# Designing a minibinder for a Ras-GEF domain

Our target was the N-terminal Ras-GEF domain of Ras guanine nucleotide exchange factor F from Dictyostelium discoideum.

Target sequence: NKVQIKAATFNKLIHYLAPKEKAFDPNFLKVFLYTHSSFTTSEKLLKKLIQRYQVPNSNANEPKYKSEVVEPVRQRVVDVLKYWVDKCPWDFNAGPTSSVLVATLNNFIDGSLTRDGNSNIKKLRELKKKLQ

Starting binder: SSDEEFRRYLEEAAKEGEFLLIVKAAFLSPRSRKIVAELVKRSGPEEKKRYRQAAILILRAVRRAGDEELLEEVREFAKEAGLMSEEEIEEVLR

A model of the two together, with the target as the first chain:
Amino acid sequence: NKVQIKAATFNKLIHYLAPKEKAFDPNFLKVFLYTHSSFTTSEKLLKKLIQRYQVPNSNANEPKYKSEVVEPVRQRVVDVLKYWVDKCPWDFNAGPTSSVLVATLNNFIDGSLTRDGNSNIKKLRELKKKLQ
Amino acid sequence: SSDEEFRRYLEEAAKEGEFLLIVKAAFLSPRSRKIVAELVKRSGPEEKKRYRQAAILILRAVRRAGDEELLEEVREFAKEAGLMSEEEIEEVLR
């Protein structure tokens, strides 16, 4: 039986995976990713991570907010995505939704690579290579 | 304190039946591990059954991933929290 998680609880989990203040603990990330299929779908998890990356806020373009909040959160999200592809390749290679998941992630990467001022260009290129 | 906020979060999650989430939260830090282990030890038999199921799921997922260092961390948590003996862990991982 798949365990359901309330939306508010799931959002809090995403913030623990991609925090703004501190690097995530690798053990928490690993446990979360290795077991996520027991409480959510890969598509829902990816959508929430992409939402976290966007860090929508009226202050998103202000230099200090960008460097202290936006860029660290974006970096954490990309790190989580890299870990997911690297440590759980079966989600992207063999599942019934793997083609949709790969397409969604590629669209996110391509969109992110075209935006000005993206400090995660190298990481995003590495992630794209891992998906191929 | 930050510990008090964390305990309240865990207590709310337990009321909502989020036992797997609670066990996962043990791995946020060494302090989180202790707090979660204490919460689990004080729980009733029905909650312990659910926490044990969560620990088994995590053990198997980590074994399948081949992550031996994390596997040891999960083993130690399961014992510390009173959920499984070493023998029970070995049976699960066999």
């Amino acid at each position: 039986n798949k365990v359901q998680i309330k939306a508010a609880t799931f959002n809090k989990l995403i913030h623990y995976l991609a925090p703004k203040e501190k690097a995530f603990d690798p053990n928490f990330l690993k446990v979360f990713l290795y077991t996520h299929s027991s409480f959510t779908t890969s598509e829902k998890l990816l959508k929430k991570l992409i939402q976290r990356y966007q860090v929508p806020n009226s202050n998103a373009n202000e230099p200090k907010y960008k460097s202290e909040v936006v860029e660290p959160v974006r970096q954490r999200v990309v790190d989580v995505l890299k870990y997911w592809v690297d440590k759980c390749p079966w989600d992207f290679n063999a599942g019934p939704t793997s083609s949709v998941l790969v397409a969604t992630l590629n669209n996110f990467i391509d969109g992110s690579l075209t935006r000005d001022g993206n400090s995660n260009i190298k990481k995003l290129r590495e992630l794209k290579k891992k998906l191929q | 304190s930050s510990d008090e906020e964390f305990r309240r979060y865990l207590e709310e999650a337990a009321k909502e039946g989020e036992f797997l989430l609670i066990v996962k939260a043990a791995f946020l830090s060494p302090r989180s591990r202790k707090i979660v282990a204490e919460l689990v030890k004080r729980s009733g038999p029905e909650e312990k059954k659910r926490y044990r199921q969560a620990a088994i799921l995590i053990l198997r997922a980590v074994r399948r991933a081949g992550d031996e260092e994390l596997l040891e961390e999960v083993r130690e948590f399961a014992k510390e929290a009173g959920l499984m003996s070493e023998e029970e862990i070995e049976e699960v991982l066999r």

However plausible they seem, all structures and binding effects here were predicted, not measured.

## 1. Positions 24, 27 and 28

We began with leucine in place of the binder's Lys24, leucine in place of Phe27 and phenylalanine in place of Leu28, and the design underperformed in silico. Originally, Lys24 hydrogen-bonded to target Thr35, while Phe27 and Leu28 both lay against target Phe28. No reliable pose emerged to show what had changed, and the starting binder remained our template.

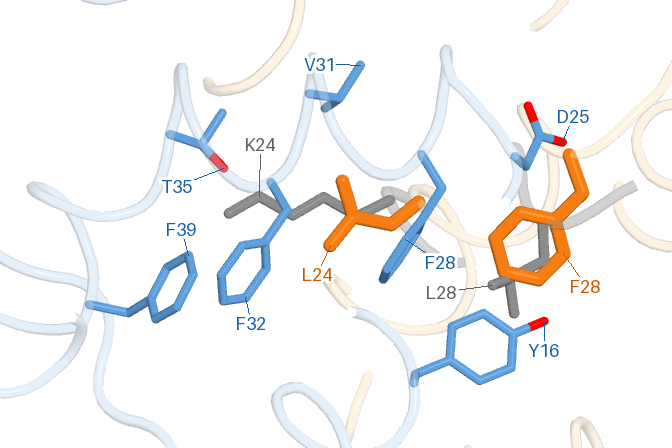
Leucine in place of Lys24 and phenylalanine in place of Leu28 near target Phe28 and Thr35, with old side chains gray, new ones orange and target residues blue. Throughout, dashed lines are the polar contacts of just the one model drawn; the discussion ignores those that don't recur across predictions.

## 2. Positions 18 and 27

Aspartate in place of Glu18, with leucine in place of Phe27, left predicted affinity about the same. Glu18 had touched target Ile5, and Phe27 target Asn27, Phe28 and Val31. The new pose was uncertain, so we could not tell whether the smaller side chains kept those contacts. The template stayed.

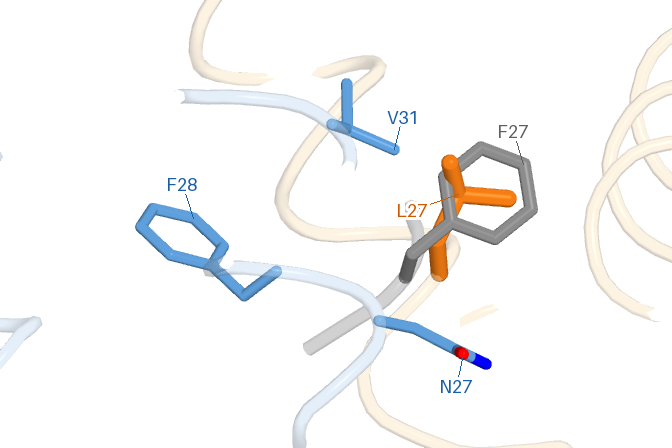
Leucine in place of Phe27, beside target Asn27, Phe28 and Val31.

## 3. Positions 65 and 70

Tryptophan in place of Ala65 and glutamate in place of Leu70 were disfavored by the calculation and dropped. Both original residues leaned on target Tyr34, and Leu70 also reached target Val31. Bulk or charge may have suited this patch poorly, but there was no dependable pose to check.

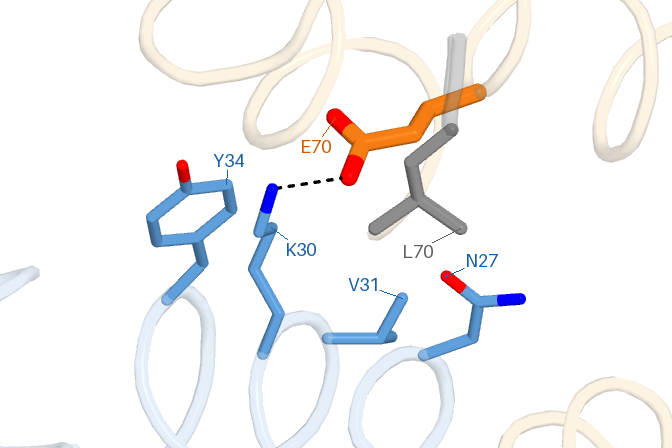
Glutamate in place of Leu70, with target Asn27, Lys30, Val31 and Tyr34.

## 4. Positions 9 and 34

With glutamate in place of both Tyr9 and Lys34, the modelled interaction got stronger. Tyr9 had rested against target Lys12, whereas Glu9 hydrogen-bonded to target Tyr16, whose hydroxyl is a natural partner for a carboxylate. Binder position 34 had no lasting target contact before or after. We could not apportion the credit, and both mutations entered the template.

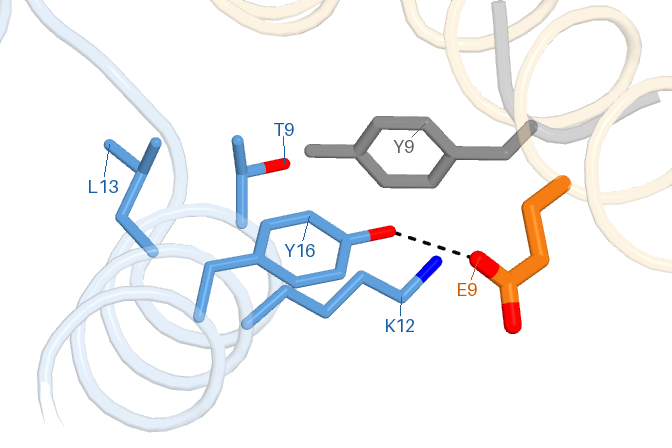
Glutamate in place of Tyr9, near target Lys12 and Tyr16.

## 5. Positions 24, 25 and 85

Next came leucine in place of both Lys24 and Ala25, and threonine in place of Ser85. This design outperformed the template by a wide margin in silico and replaced it.

On the binder's second helix, Leu24 gave up lysine's hydrogen bond to target Thr35 and settled among target Leu13, Val31 and Phe39. Where Ala25 had only grazed target Phe28, Leu25 reached target Tyr16. Loop position 85 made no steady contact, so better burial of nonpolar surface by the leucines seemed the likeliest explanation.

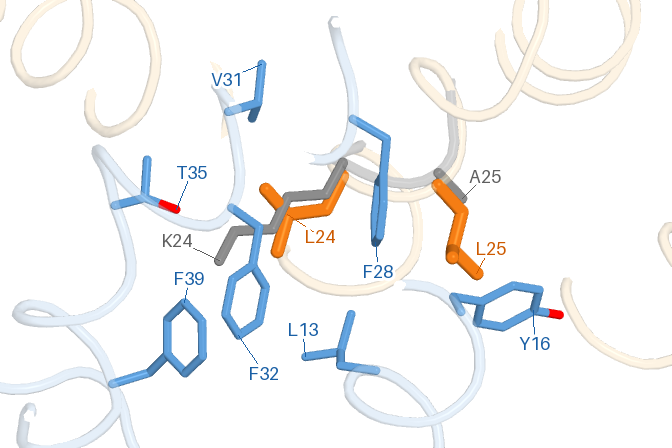
Leucine in place of Lys24 and Ala25, facing target Leu13, Tyr16, Val31 and Phe39.

## 6. Positions 18 and 25

Isoleucine in place of Glu18 and phenylalanine in place of Leu25 made little difference to the modelled interaction. Ile18 lost a hydrogen bond to target Thr9 but met target Ile5, while Phe25 spread across target Leu13, Tyr16 and Phe28. Binder Leu20, Leu21 and Ile58 each lost some contact, perhaps cancelling any gain. Neither mutation was kept.

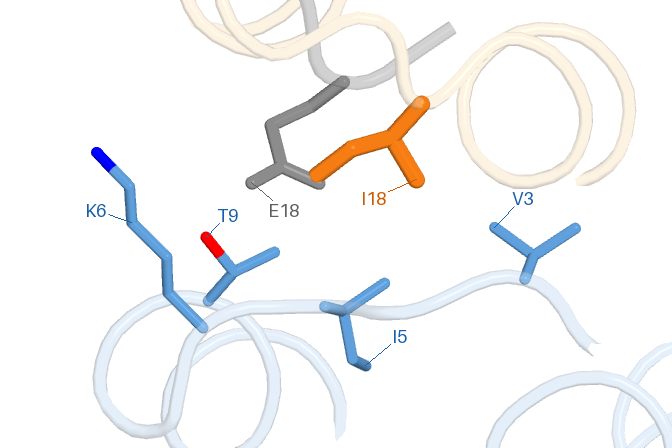
Isoleucine in place of Glu18, near target Ile5 and Thr9.

## 7. Positions 8 and 9

Lysine in place of Arg8, with phenylalanine in place of Glu9, performed on a par with the template in silico and was set aside. On the first helix, position 8 never steadily engaged the target. Phe9 exchanged the hydrogen bond to target Tyr16 for contact with target Lys12, suggesting that the bond was replaceable.

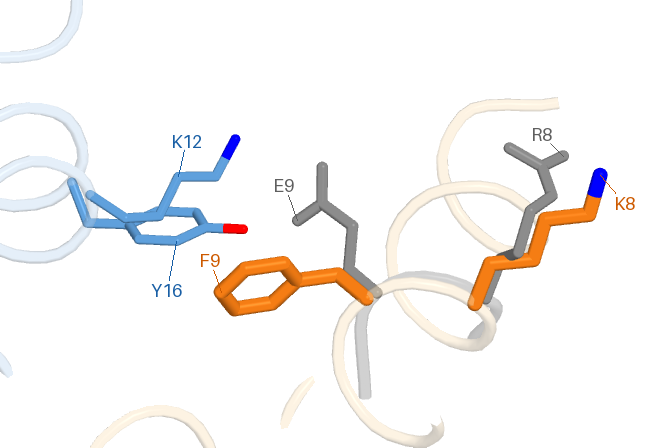
Phenylalanine in place of Glu9 and lysine in place of Arg8, with target Lys12 and Tyr16.

## 8. Positions 20 and 28

What about tyrosine in place of Leu20 and arginine in place of Leu28? The calculation had no clear preference, so the template stood. Tyr20 retained contact with target Val3 and Phe39 and added a hydrogen bond to target Thr35. Arg28 still lay against target Tyr16 and Phe28, plausibly using its hydrocarbon stem, but a backbone hydrogen bond to target Asp25 disappeared.

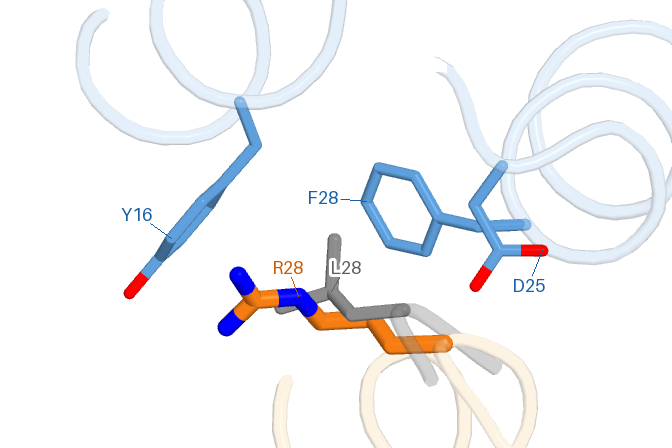
Arginine in place of Leu28, beside target Tyr16, Asp25 and Phe28.

## 9. Positions 9, 24 and 28

Tryptophan in place of each of Glu9, Leu24 and Leu28 was expected to reduce affinity, and was not kept. The rings did find partners: Trp9 met target Lys12, Trp24 target Phe32, and Trp28 target Pro19 and Lys22. But binder Leu20, Phe27 and Ile58 lost their packing against target Phe39, Phe28 and Thr35, respectively. The added bulk may have disturbed the surrounding fit.

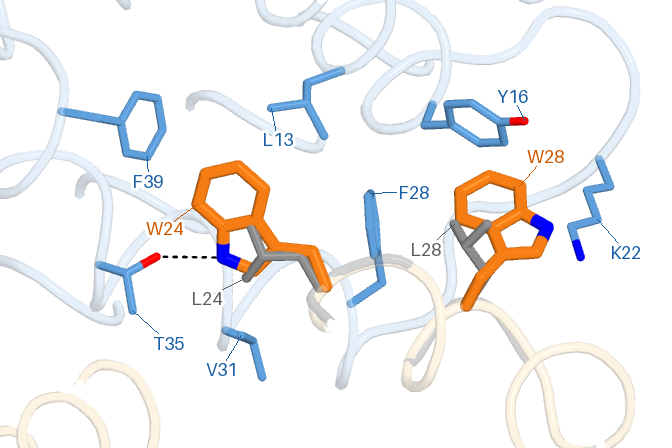
Tryptophan in place of Leu24 and Leu28, among target Leu13, Tyr16, Lys22, Phe28 and Phe39.

## 10. Positions 27 and 30

With tyrosine in place of Phe27 and histidine in place of Pro30, predicted affinity held about level, and we retained the template. Tyr27 preserved the backbone hydrogen bond to target Phe28 and still touched that residue and target Val31, as a similar ring might. Pro30 had merely brushed target Asp25, and His30 found no stable partner.

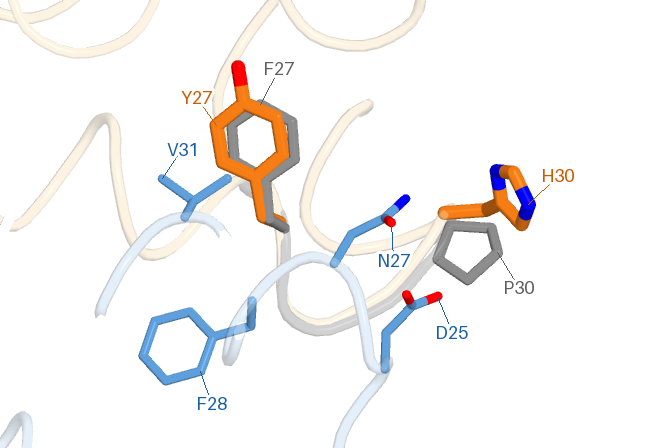
Tyrosine in place of Phe27 and histidine in place of Pro30, near target Asp25, Phe28 and Val31.

## 11. Positions 9, 24 and 25

Then came tyrosine in place of Glu9, lysine in place of Leu24 and alanine in place of Leu25. The modelled interaction got much weaker, and the template stayed.

Lys24 regained its hydrogen bond to target Thr35 but left target Leu13 and Phe39, while Ala25 fell short of target Tyr16. Binder Leu20 also came away from target Val3 and Phe39. Tyr9 lay against target Lys12 and Tyr16. Since a ring at position 9 had been tolerated in design 7, losing the leucine pair probably mattered most.

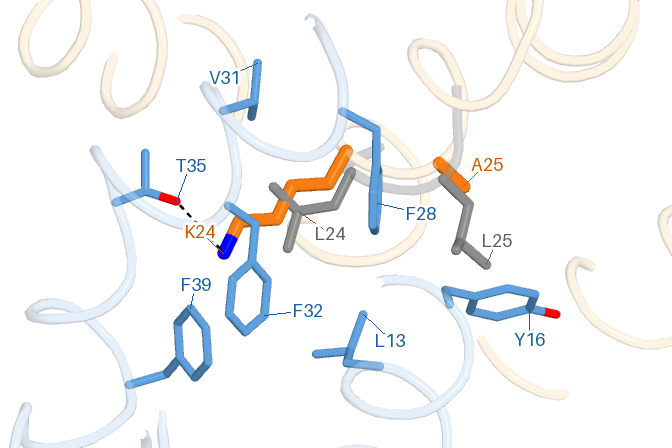
Lysine in place of Leu24 and alanine in place of Leu25, with target Leu13, Tyr16, Thr35 and Phe39.

## 12. Positions 25, 29 and 73

Tyrosine in place of both Leu25 and Ser29, plus asparagine in place of Glu73, was neither favored nor disfavored by the calculation. Tyr25 kept target Tyr16 and added target Leu13, while positions 29 and 73 still only skimmed the surface. Binder Val62 and Ala65 lost touch with target Tyr34 and Trp90, respectively, possibly offsetting the added contact. Nothing was carried forward.

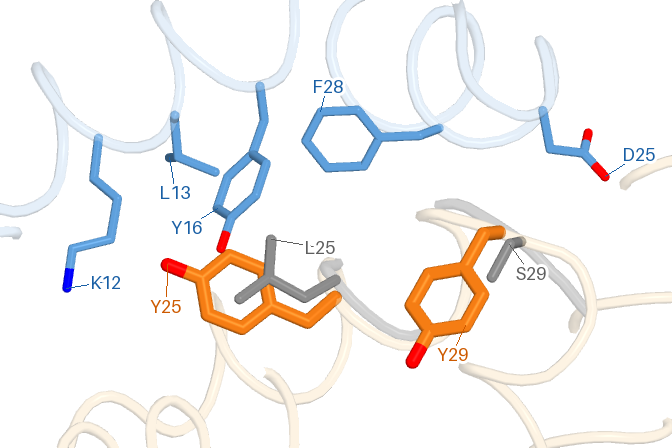
Tyrosine in place of Leu25 and Ser29, near target Leu13, Tyr16 and Asp25.

## 13. Positions 7 and 49

Glutamate in place of Arg7 and arginine in place of Lys49 were expected to leave affinity essentially unchanged, and were not adopted. Although some contacts shifted elsewhere, neither position held on to the target before or after, which may explain the indifference.

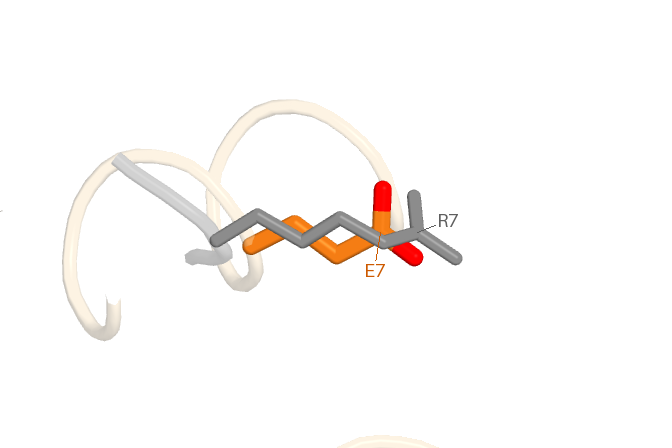
Glutamate in place of Arg7, with no target residue near enough to draw.

## 14. Positions 21 and 39

With tyrosine in place of Leu21 and phenylalanine in place of Leu39, the binder outperformed the template in silico, and both mutations were kept. Leu21 had touched target Thr9 and Leu13; Tyr21 extended that footprint to target Lys12 and Tyr16, although binder Glu9 lost its hydrogen bond to the latter. Binder position 39 made no steady target contact either way. The broader ring at 21 was thus the likelier contributor, though it was never tested alone.

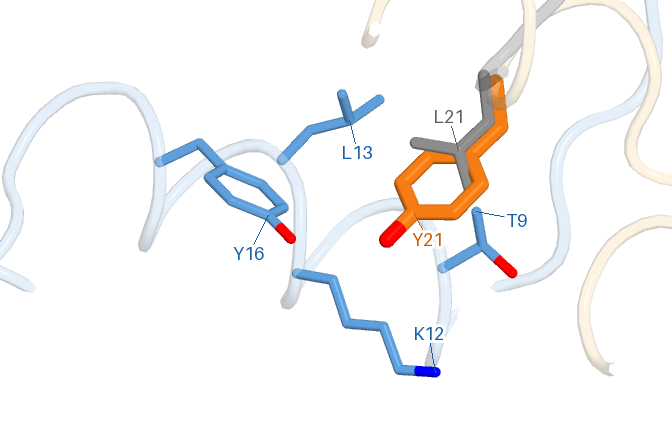
Tyrosine in place of Leu21, against target Thr9, Lys12, Leu13 and Tyr16.

## What the predictions favored

Design 14 was the best overall, with a modelled interaction far stronger than at the start.

Final binder: SSDEEFRRELEEAAKEGEFLYIVLLAFLSPRSREIVAEFVKRSGPEEKKRYRQAAILILRAVRRAGDEELLEEVREFAKEAGLMTEEEIEEVLR

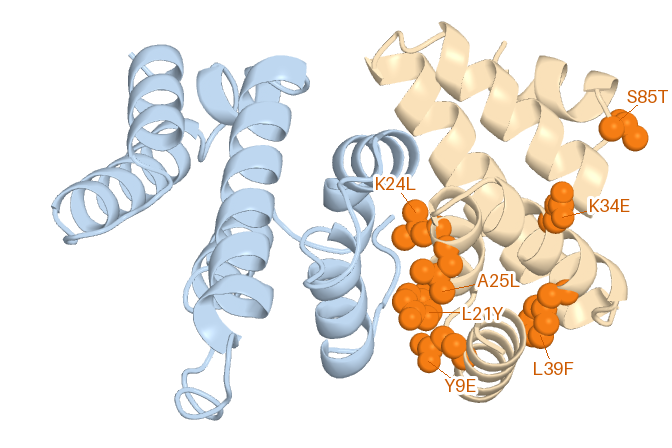
The final complex, with the target pale blue, the binder pale orange and side chains that differ from the start as orange spheres.

Above all, the predictions favored a largely nonpolar face on the binder's second helix: leucine at 24 against target Leu13 and Phe39, leucine at 25 against target Tyr16, and tyrosine at 21 alongside. Aromatic rings at 20 and 25 were tolerated without clear gain. Binder Phe27 and Leu28 covered target Phe28, though tyrosine and arginine, respectively, also served.

Binder Ala61, Val62, Ala65 and Leu70 formed another nonpolar patch around target Tyr34, while acidic Glu9, Glu16 and Asp67 paired with target Lys12, Lys6 and Lys30. Most of these were never varied, so their importance rested on modelled contacts.

The calculation disfavored designs combining lysine at 24 with alanine at 25, tryptophans at 9, 24 and 28, or tryptophan at 65 with glutamate at 70. Even Leu24 underperformed when joined by leucine at 27 and phenylalanine at 28. Because mutations always came in groups, these preferences applied to combinations more firmly than to any single residue.